# Nanobody variants against a streptococcal SP-0191-like protein

Target, the SP-0191-like C-terminal domain-containing protein from Streptococcus: MKRKIYTLMLASLLLLSLAACSNTSRPSSNSKSDSTSQSSKKESSHEVKGVSGKKTMQYTTLDDGVTVTVKQTIDYDGDKYKSIKLNIDEPLSEDVKKAAEGLDFNEVKKTLLEEWEKDSFIQDLKNTPGVTVNLDLSQDYHLKVDVNFDMTKADVDKLSQKSGLGINFTAVKNNTPLEYILKLAQSGAKKADN

Starting nanobody (VHH): EVQLVESGGGLVQPGGSLTLSCAASGFLFALYSMAWYRQAPGKKRELVAGITFSGSTDYDDSVKGRFTISRDNAKNSVYLQMNSLRAEDTAVYYCARFLSSGFDEENAVWGQGTLVTVSS

The two are predicted to dock like this:
Amino acid sequence: MKRKIYTLMLASLLLLSLAACSNTSRPSSNSKSDSTSQSSKKESSHEVKGVSGKKTMQYTTLDDGVTVTVKQTIDYDGDKYKSIKLNIDEPLSEDVKKAAEGLDFNEVKKTLLEEWEKDSFIQDLKNTPGVTVNLDLSQDYHLKVDVNFDMTKADVDKLSQKSGLGINFTAVKNNTPLEYILKLAQSGAKKADN
Amino acid sequence: EVQLVESGGGLVQPGGSLTLSCAASGFLFALYSMAWYRQAPGKKRELVAGITFSGSTDYDDSVKGRFTISRDNAKNSVYLQMNSLRAEDTAVYYCARFLSSGFDEENAVWGQGTLVTVSS
Repeated sequence: MKRKIYTLMLASLLLLSLAACSNTSRPSSNSKSDSTSQSSKKESSHEVKGVSGKKTMQYTTLDDGVTVTVKQTIDYDGDKYKSIKLNIDEPLSEDVKKAAEGLDFNEVKKTLLEEWEKDSFIQDLKNTPGVTVNLDLSQDYHLKVDVNFDMTKADVDKLSQKSGLGINFTAVKNNTPLEYILKLAQSGAKKADN
Repeated sequence: EVQLVESGGGLVQPGGSLTLSCAASGFLFALYSMAWYRQAPGKKRELVAGITFSGSTDYDDSVKGRFTISRDNAKNSVYLQMNSLRAEDTAVYYCARFLSSGFDEENAVWGQGTLVTVSS
């Protein structure tokens, strides 16, 4: 007897394509060692002096028929990732809103946030070096999840082994920040305000 | 101070009926899914029936058509109507509270149990 009643959306934040992930899964373009060798030396990344930035990319995905808005903010210095921030906005189901009718919103918010904090995936994230997590509930019943990855402290190899993070850390590991941002755009993500 | 208090257990003859009640307090009852479990001597605790916060129900195959789970959010209560009782229904029955999807026993809150004995 197994039912999904409150599906925690974080498990569905695997970088499920915006339908476009299949378009951007690196066509064994890593096999183009020639292109890598054109810019392949670590010193060539040093030649990209002064290219620092903070770029926010936004996309939507479906989780169980619900449209989820995701923003990734990549903060970088040349070829080095400084941080990646994930902002997730998911409307709760109409069944939840109906069950909450007539209840005090602050008590509903406290109740739901306390239960989500007990989720094993949330707890695993909070125990991961370089990762911070904040959960919130808006008055119009949107789950707000903010995850920050401090790339100076994070173990990218371990992150790439985890599922459900909402970020393709294999792509992060194998690409410069600008290449990664381009891949997000090719997957259908759009530039958004910081 | 989350509490679940079961009542309505007792001795009943085969083919008889009982209604179990679970009174809940200390939490926002309407936001939670609820279930009845049972444990017979020498057996592990098993799910009998569940009801979601939105009112959807599911039953163990052994009780389908005989047992009915229901809830009354105004009374913070869950009920189990048990009809056509059999000797194999003899067990301690527990009320349980869940919030997350599915009936995850790791995060459940349990009542103290009420004994149902089906015997001639």

Every structure and binding outcome described here was computed, not measured. Residues are numbered sequentially along each chain, without an antibody scheme, and all swaps were in the binder.

## The site

In the starting model, binder Leu28, Leu31 and Tyr32 of CDR1 lay against helical target residues from Ala99 to Glu115. In CDR2, Phe53 contacted target Ile5, Asp95, Val96 and Ala99. CDR3 reached target Arg3, Lys4 and Glu115. This design served as the first lead.

## CDR1 and CDR2 against the helices

With S54R, predicted binding deteriorated sharply versus the current lead. Ser54 in CDR2 had rested against target Asp95, and the mutant could not be placed reliably. Arginine complements that acidic residue in charge, so its bulk may have been the difficulty.

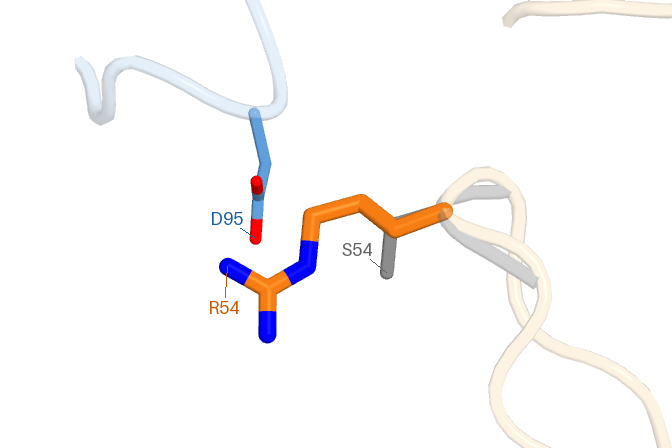
S54R overlaid on the lead's pose near target Asp95, with the old side chain gray, the new one orange and the target's residues blue. Each close-up shows one of several predicted models, with close polar atoms joined by dashes; only those that persist from model to model count as bonds in the text.

The mutant combining L31R, Y32R and Y59I was predicted to underperform the current lead by a wide margin. Binder Leu31 had nestled among target Ala99, Ala100, Val108 and Thr111, and Tyr32 against target Thr111 and Glu115, while Tyr59 in CDR2 had no stable contact. No dependable binding mode remained. Burying charge in a mostly nonpolar patch was a plausible cause, although the swaps were not separated.

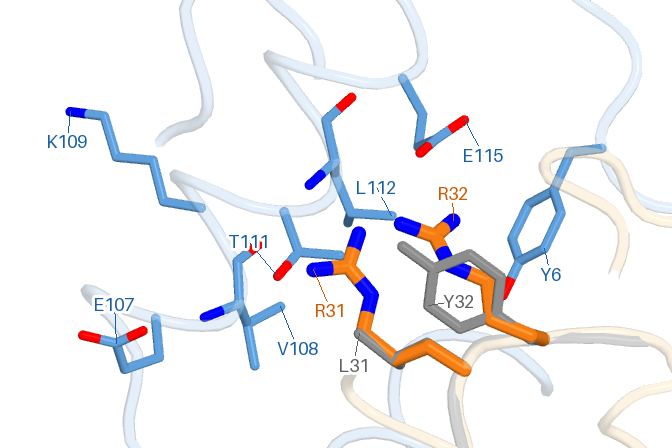
L31R and Y32R overlaid on the lead's pose, with target Tyr6, Val108, Thr111 and Glu115.

The F53W, S54T and Y59D mutant showed reduced binding in the prediction. Its position on the target was uncertain. Tryptophan and threonine may have crowded the CDR2 contact around target Asp95, but an effect of the added aspartate could not be excluded.

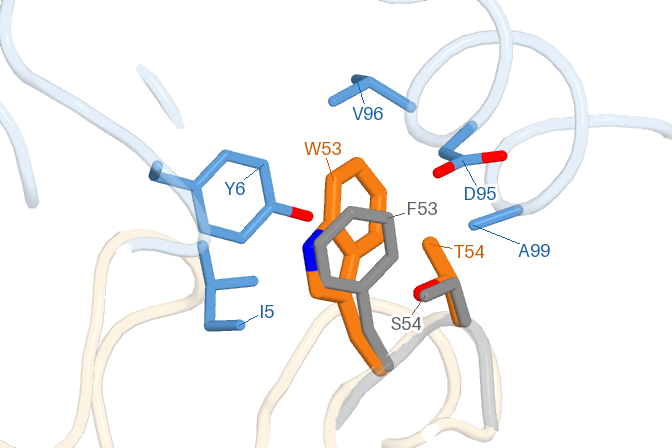
F53W and S54T overlaid on the lead's pose, with target Ile5, Asp95, Val96 and Ala99.

Judged against the current lead, the L31V, Y32L and S100D mutant had a far looser modelled hold. The swaps shortened one CDR1 side chain, removed the ring of another and put a charge in CDR3, where Ser100 had grazed target Ile5 and Tyr6. Poorer CDR1 packing was a possible reason, though no trustworthy complex emerged to confirm it.

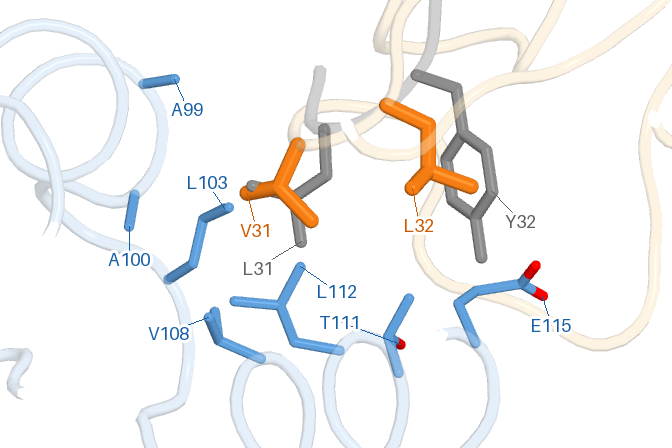
L31V and Y32L with target Ala99, Val108, Thr111 and Glu115.

## CDR3

The S100N, D104P and N107E form of the binder was predicted to grip the target far more tightly, and it became the current lead. Binder Asn100 brushed target Thr7 instead of Ile5 and Tyr6, while binder positions 104 and 107 had no persistent contact before or after. These contacts did not explain the gain. Proline may have stiffened the loop, but no single swap could be credited.

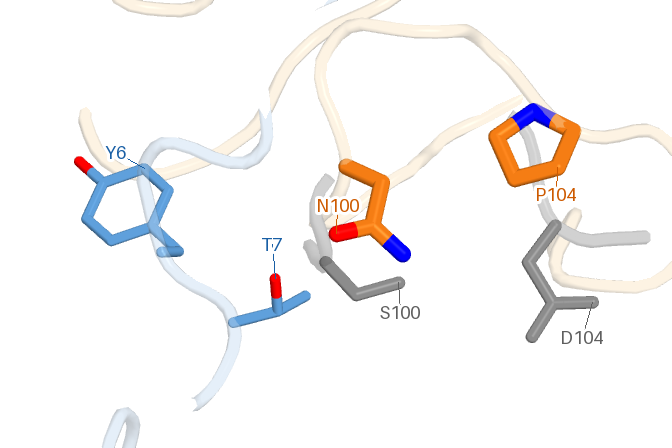
S100N and D104P with target Tyr6 and Thr7.

Relative to the current lead, L99F strengthened the predicted association and was carried forward. Binder Leu99 had touched target Tyr6 and Glu115. Phenylalanine kept both contacts and also reached target Leu112 and Trp116, suggesting that the larger ring better filled a hydrophobic, partly aromatic recess.

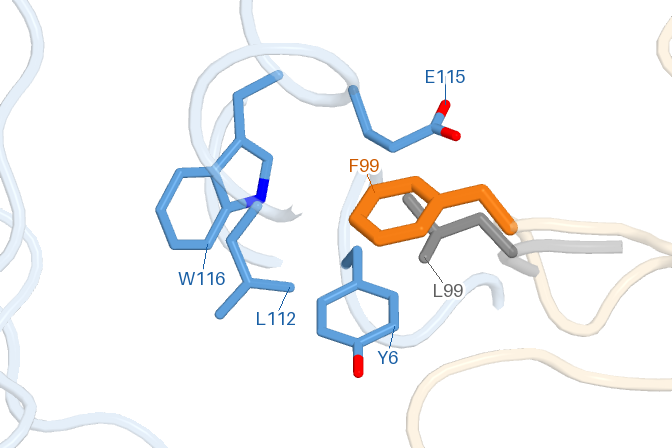
L99F with target Tyr6, Leu112, Glu115 and Trp116.

## Polar contacts of the three loops

When S54R was applied to this lead, predicted binding deteriorated. Binder Arg54 kept the serine's contact with target Asp95, formed a salt bridge to it and reached target Ile5. The added contacts did not account for the loss. The cost of confining and desolvating a long, charged side chain may have outweighed them.

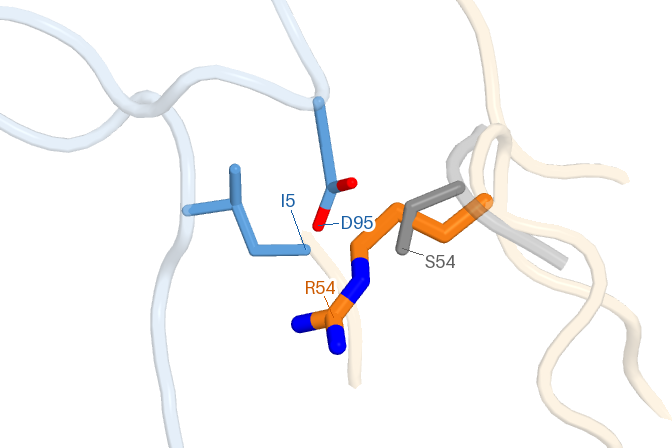
S54R with target Ile5 and Asp95.

The S101Y mutant was predicted to perform much like the current lead and was not kept. Ser101 in CDR3 had hydrogen-bonded to the backbone of target Arg3, whereas tyrosine only skimmed target Thr7. The backbone hydrogen bond from binder Leu31 to target Tyr6 also disappeared, so neither bond appeared essential.

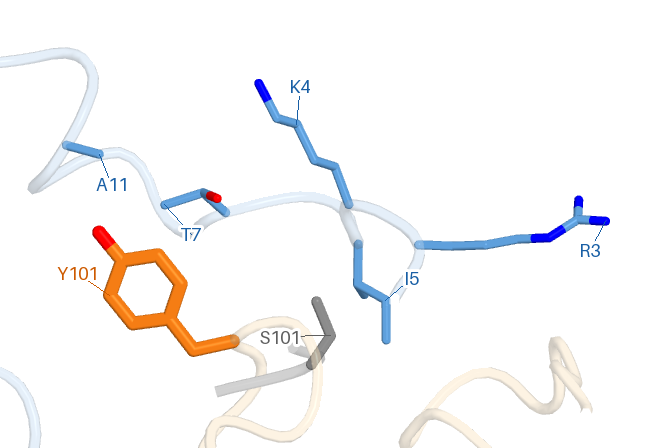
S101Y with target Arg3, Lys4, Ile5 and Thr7.

The Y32E mutant showed greatly reduced binding in the calculation. Binder Tyr32 had lain against target Thr111 and Glu115 and hydrogen-bonded to the latter. Glutamate removed the ring and would have faced another negative charge, which probably explained why no convincing complex was obtained.

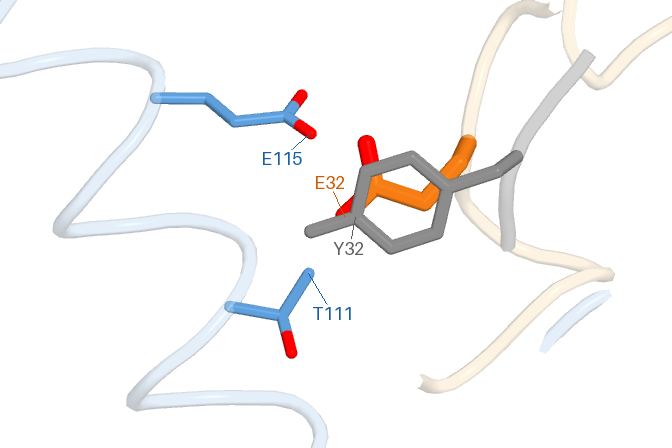
Y32E with target Thr111 and Glu115.

## The rings around target Tyr6

With F53V, F99N and N100L, the modelled hold was far looser than that of the current lead. Binder Phe53 and Phe99 had both contacted target Tyr6 and the adjoining helices, but their replacements made only glancing contacts. Binder Leu100 gave up the hydrogen bond that Asn100 made to target Thr7 in this lead and settled against target Leu112 and Glu115. The binder shifted, losing CDR1 hydrogen bonds to target Tyr6 and Glu115. New contacts, including a hydrogen bond from binder Ser54 to target Asp95, apparently did not compensate.

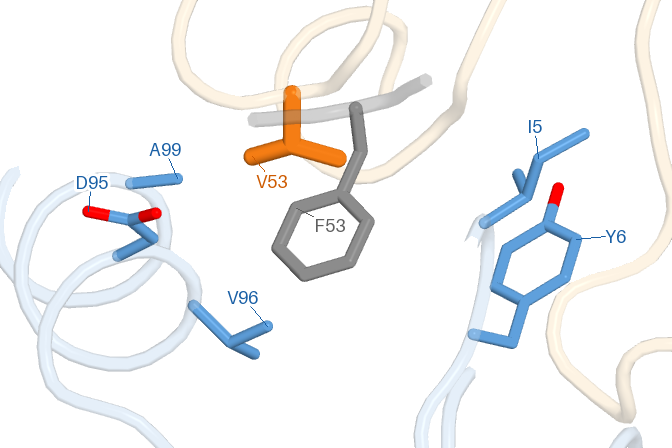
F53V with target Ile5, Tyr6, Asp95, Val96 and Ala99.

Relative to the current lead, F99G weakened the predicted association. Glycine lost the ring's contacts with target Tyr6, Leu112 and Trp116 and scarcely reached Glu115. The binder moved, gaining a backbone hydrogen bond from its Asn100 to target Glu115 while its Phe53 left target Ile5 and Tyr6. Binder Phe99 therefore seemed to help position the other loops as well as supply packing.

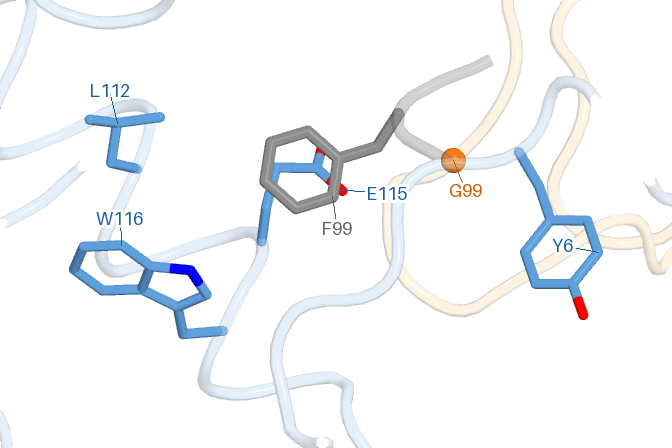
F99G with target Tyr6, Leu112, Glu115 and Trp116.

## The CDR1 leucines

The L28D form was predicted to grip far less tightly than the current lead. Binder Leu28 had covered target Leu103, Glu107 and Val108, and the mutant had no well-defined placement. Aspartate probably suited neither the nonpolar residues nor the like-charged glutamate.

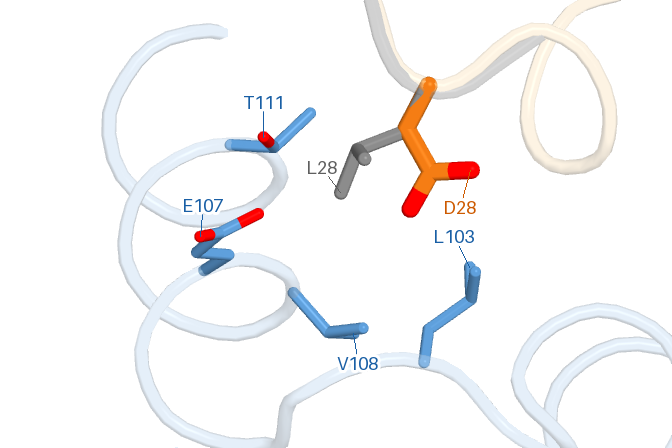
L28D overlaid on the lead's pose, with target Leu103, Glu107, Val108 and Thr111.

With L31W, computed binding deteriorated severely versus the current lead. Binder Leu31 had been surrounded by target Ala99, Ala100, Leu103, Val108 and Thr111. Tryptophan is also hydrophobic, yet it gave no reliable complex, which suggested a pocket with little spare room.

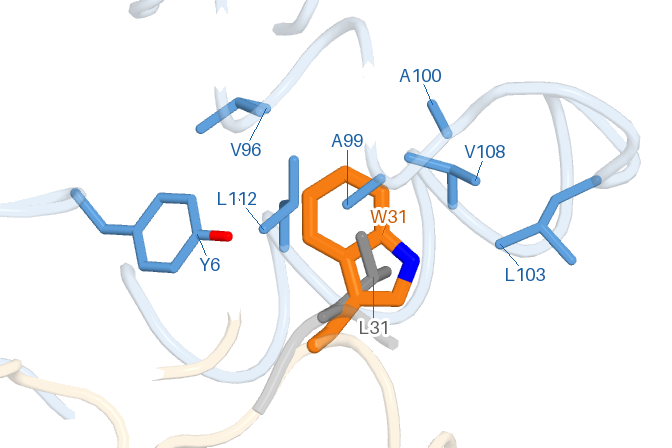
L31W with target Ala99, Ala100, Leu103 and Val108.

## CDR2 position 53 and the surrounding loops

The F53Y mutant performed about like the current lead in the prediction and was not adopted. Tyrosine preserved the contacts with target Tyr6, Asp95, Val96 and Ala99, losing only Ile5. The site appeared to accept a similar ring without profiting from its hydroxyl group.

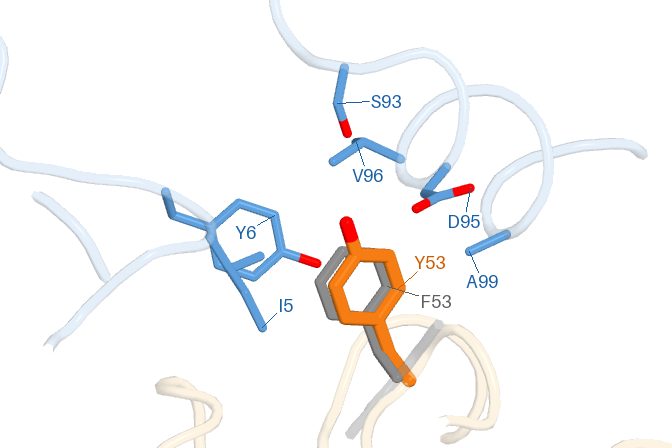
F53Y with target Ile5, Tyr6, Asp95, Val96 and Ala99.

The F53R, S54R and F99V mutant showed much lower predicted binding than the current lead. Both binder rings flanking target Tyr6 were gone, and the binding mode was unresolved. Any attraction between the arginines and target Asp95 seemed insufficient to replace that packing, although individual effects were unknown.

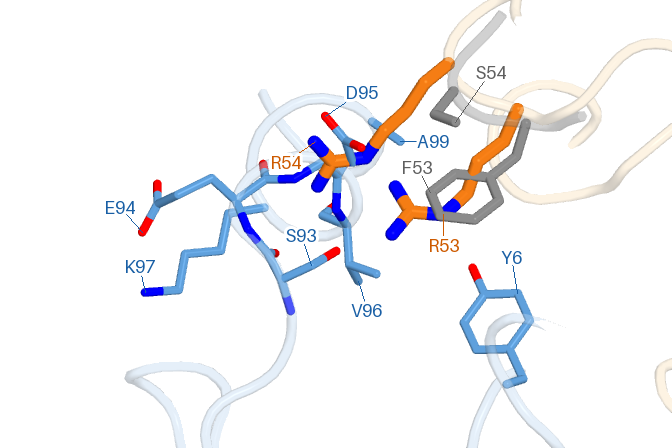
F53R and S54R overlaid on the lead's pose, with target Tyr6, Asp95, Val96 and Ala99.

Judged against the current lead, the L31W, F53N and G102L mutant was expected to hold far more loosely. It could not be positioned with confidence. L31W alone had been enough for a large predicted loss, so the result said little about removing the ring at binder position 53 or enlarging binder Gly102, which had lightly touched target Arg3.

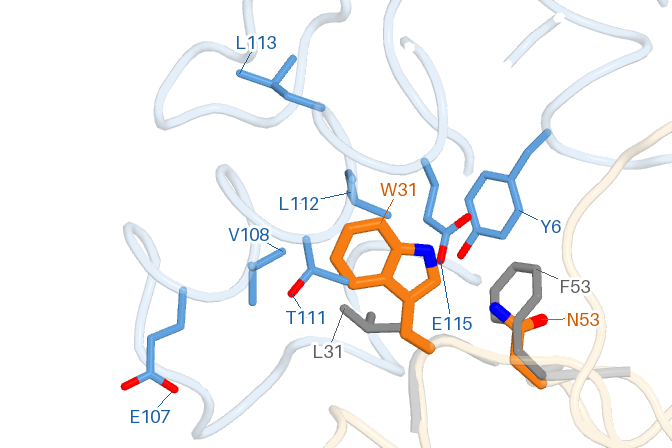
L31W and F53N overlaid on the lead's pose, with target Tyr6, Val108, Thr111 and Leu112.

The A30Y, F53V and D58E form was modelled as gripping much less tightly than the current lead. Tyr30 in CDR1 met target Ala99 more fully than alanine had, but binder Val53 kept only faint contacts with target Asp95 and Ala99. Position 58 in CDR2 made no lasting contact with either side chain. The binder shifted and its Glu107 gained a salt bridge to target Arg3, while its Leu28 left target Leu103 and its Leu31 and Phe99 lost interactions with target Tyr6. The missing ring was a plausible cause, but F53V was never tested alone.

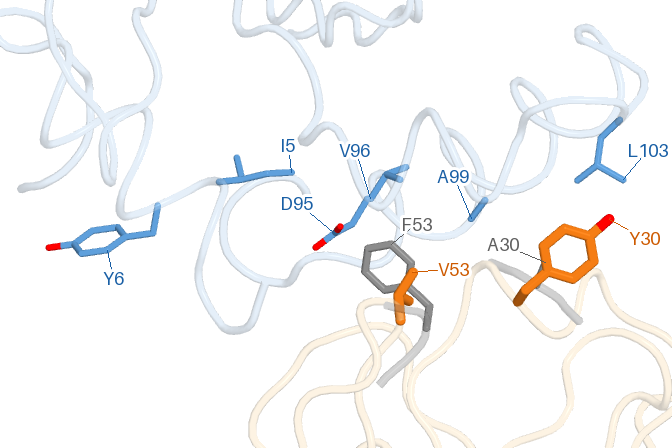
F53V and A30Y with target Tyr6, Asp95, Ala99 and Leu103.

## The whole interface

The best design carried L99F, S100N, D104P and N107E, and was predicted to bind far better than the start, with a confidently modelled interface.

Final sequence: EVQLVESGGGLVQPGGSLTLSCAASGFLFALYSMAWYRQAPGKKRELVAGITFSGSTDYDDSVKGRFTISRDNAKNSVYLQMNSLRAEDTAVYYCARFFNSGFPEEEAVWGQGTLVTVSS

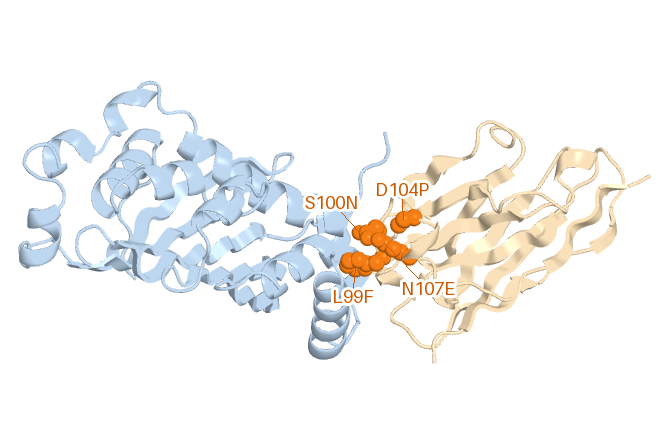
The final complex, with the target pale blue, the binder pale orange and the side chains that differ from the start as orange spheres.

The predictions favored well-fitted nonpolar and aromatic side chains against the target's helices. In CDR1, these were leucines at 28 and 31 around target Leu103 and Val108, and tyrosine at 32 beside target Thr111 and Glu115. Binder position 53 accepted phenylalanine or tyrosine, and position 99 did best with phenylalanine reaching target Leu112 and Trp116.

Polar contacts accompanied this packing: binder Arg97 formed a salt bridge with target Glu115, and binder Asn100 hydrogen-bonded to target Thr7. Binder Asn100, Pro104 and Glu107 were favored as a set, and position 101 tolerated serine or tyrosine. The predictions disfavored acidic residues at binder positions 28 and 32, tryptophan at 31, glycine at 99, and arginine in place of the small serine at 54, even when it formed a salt bridge.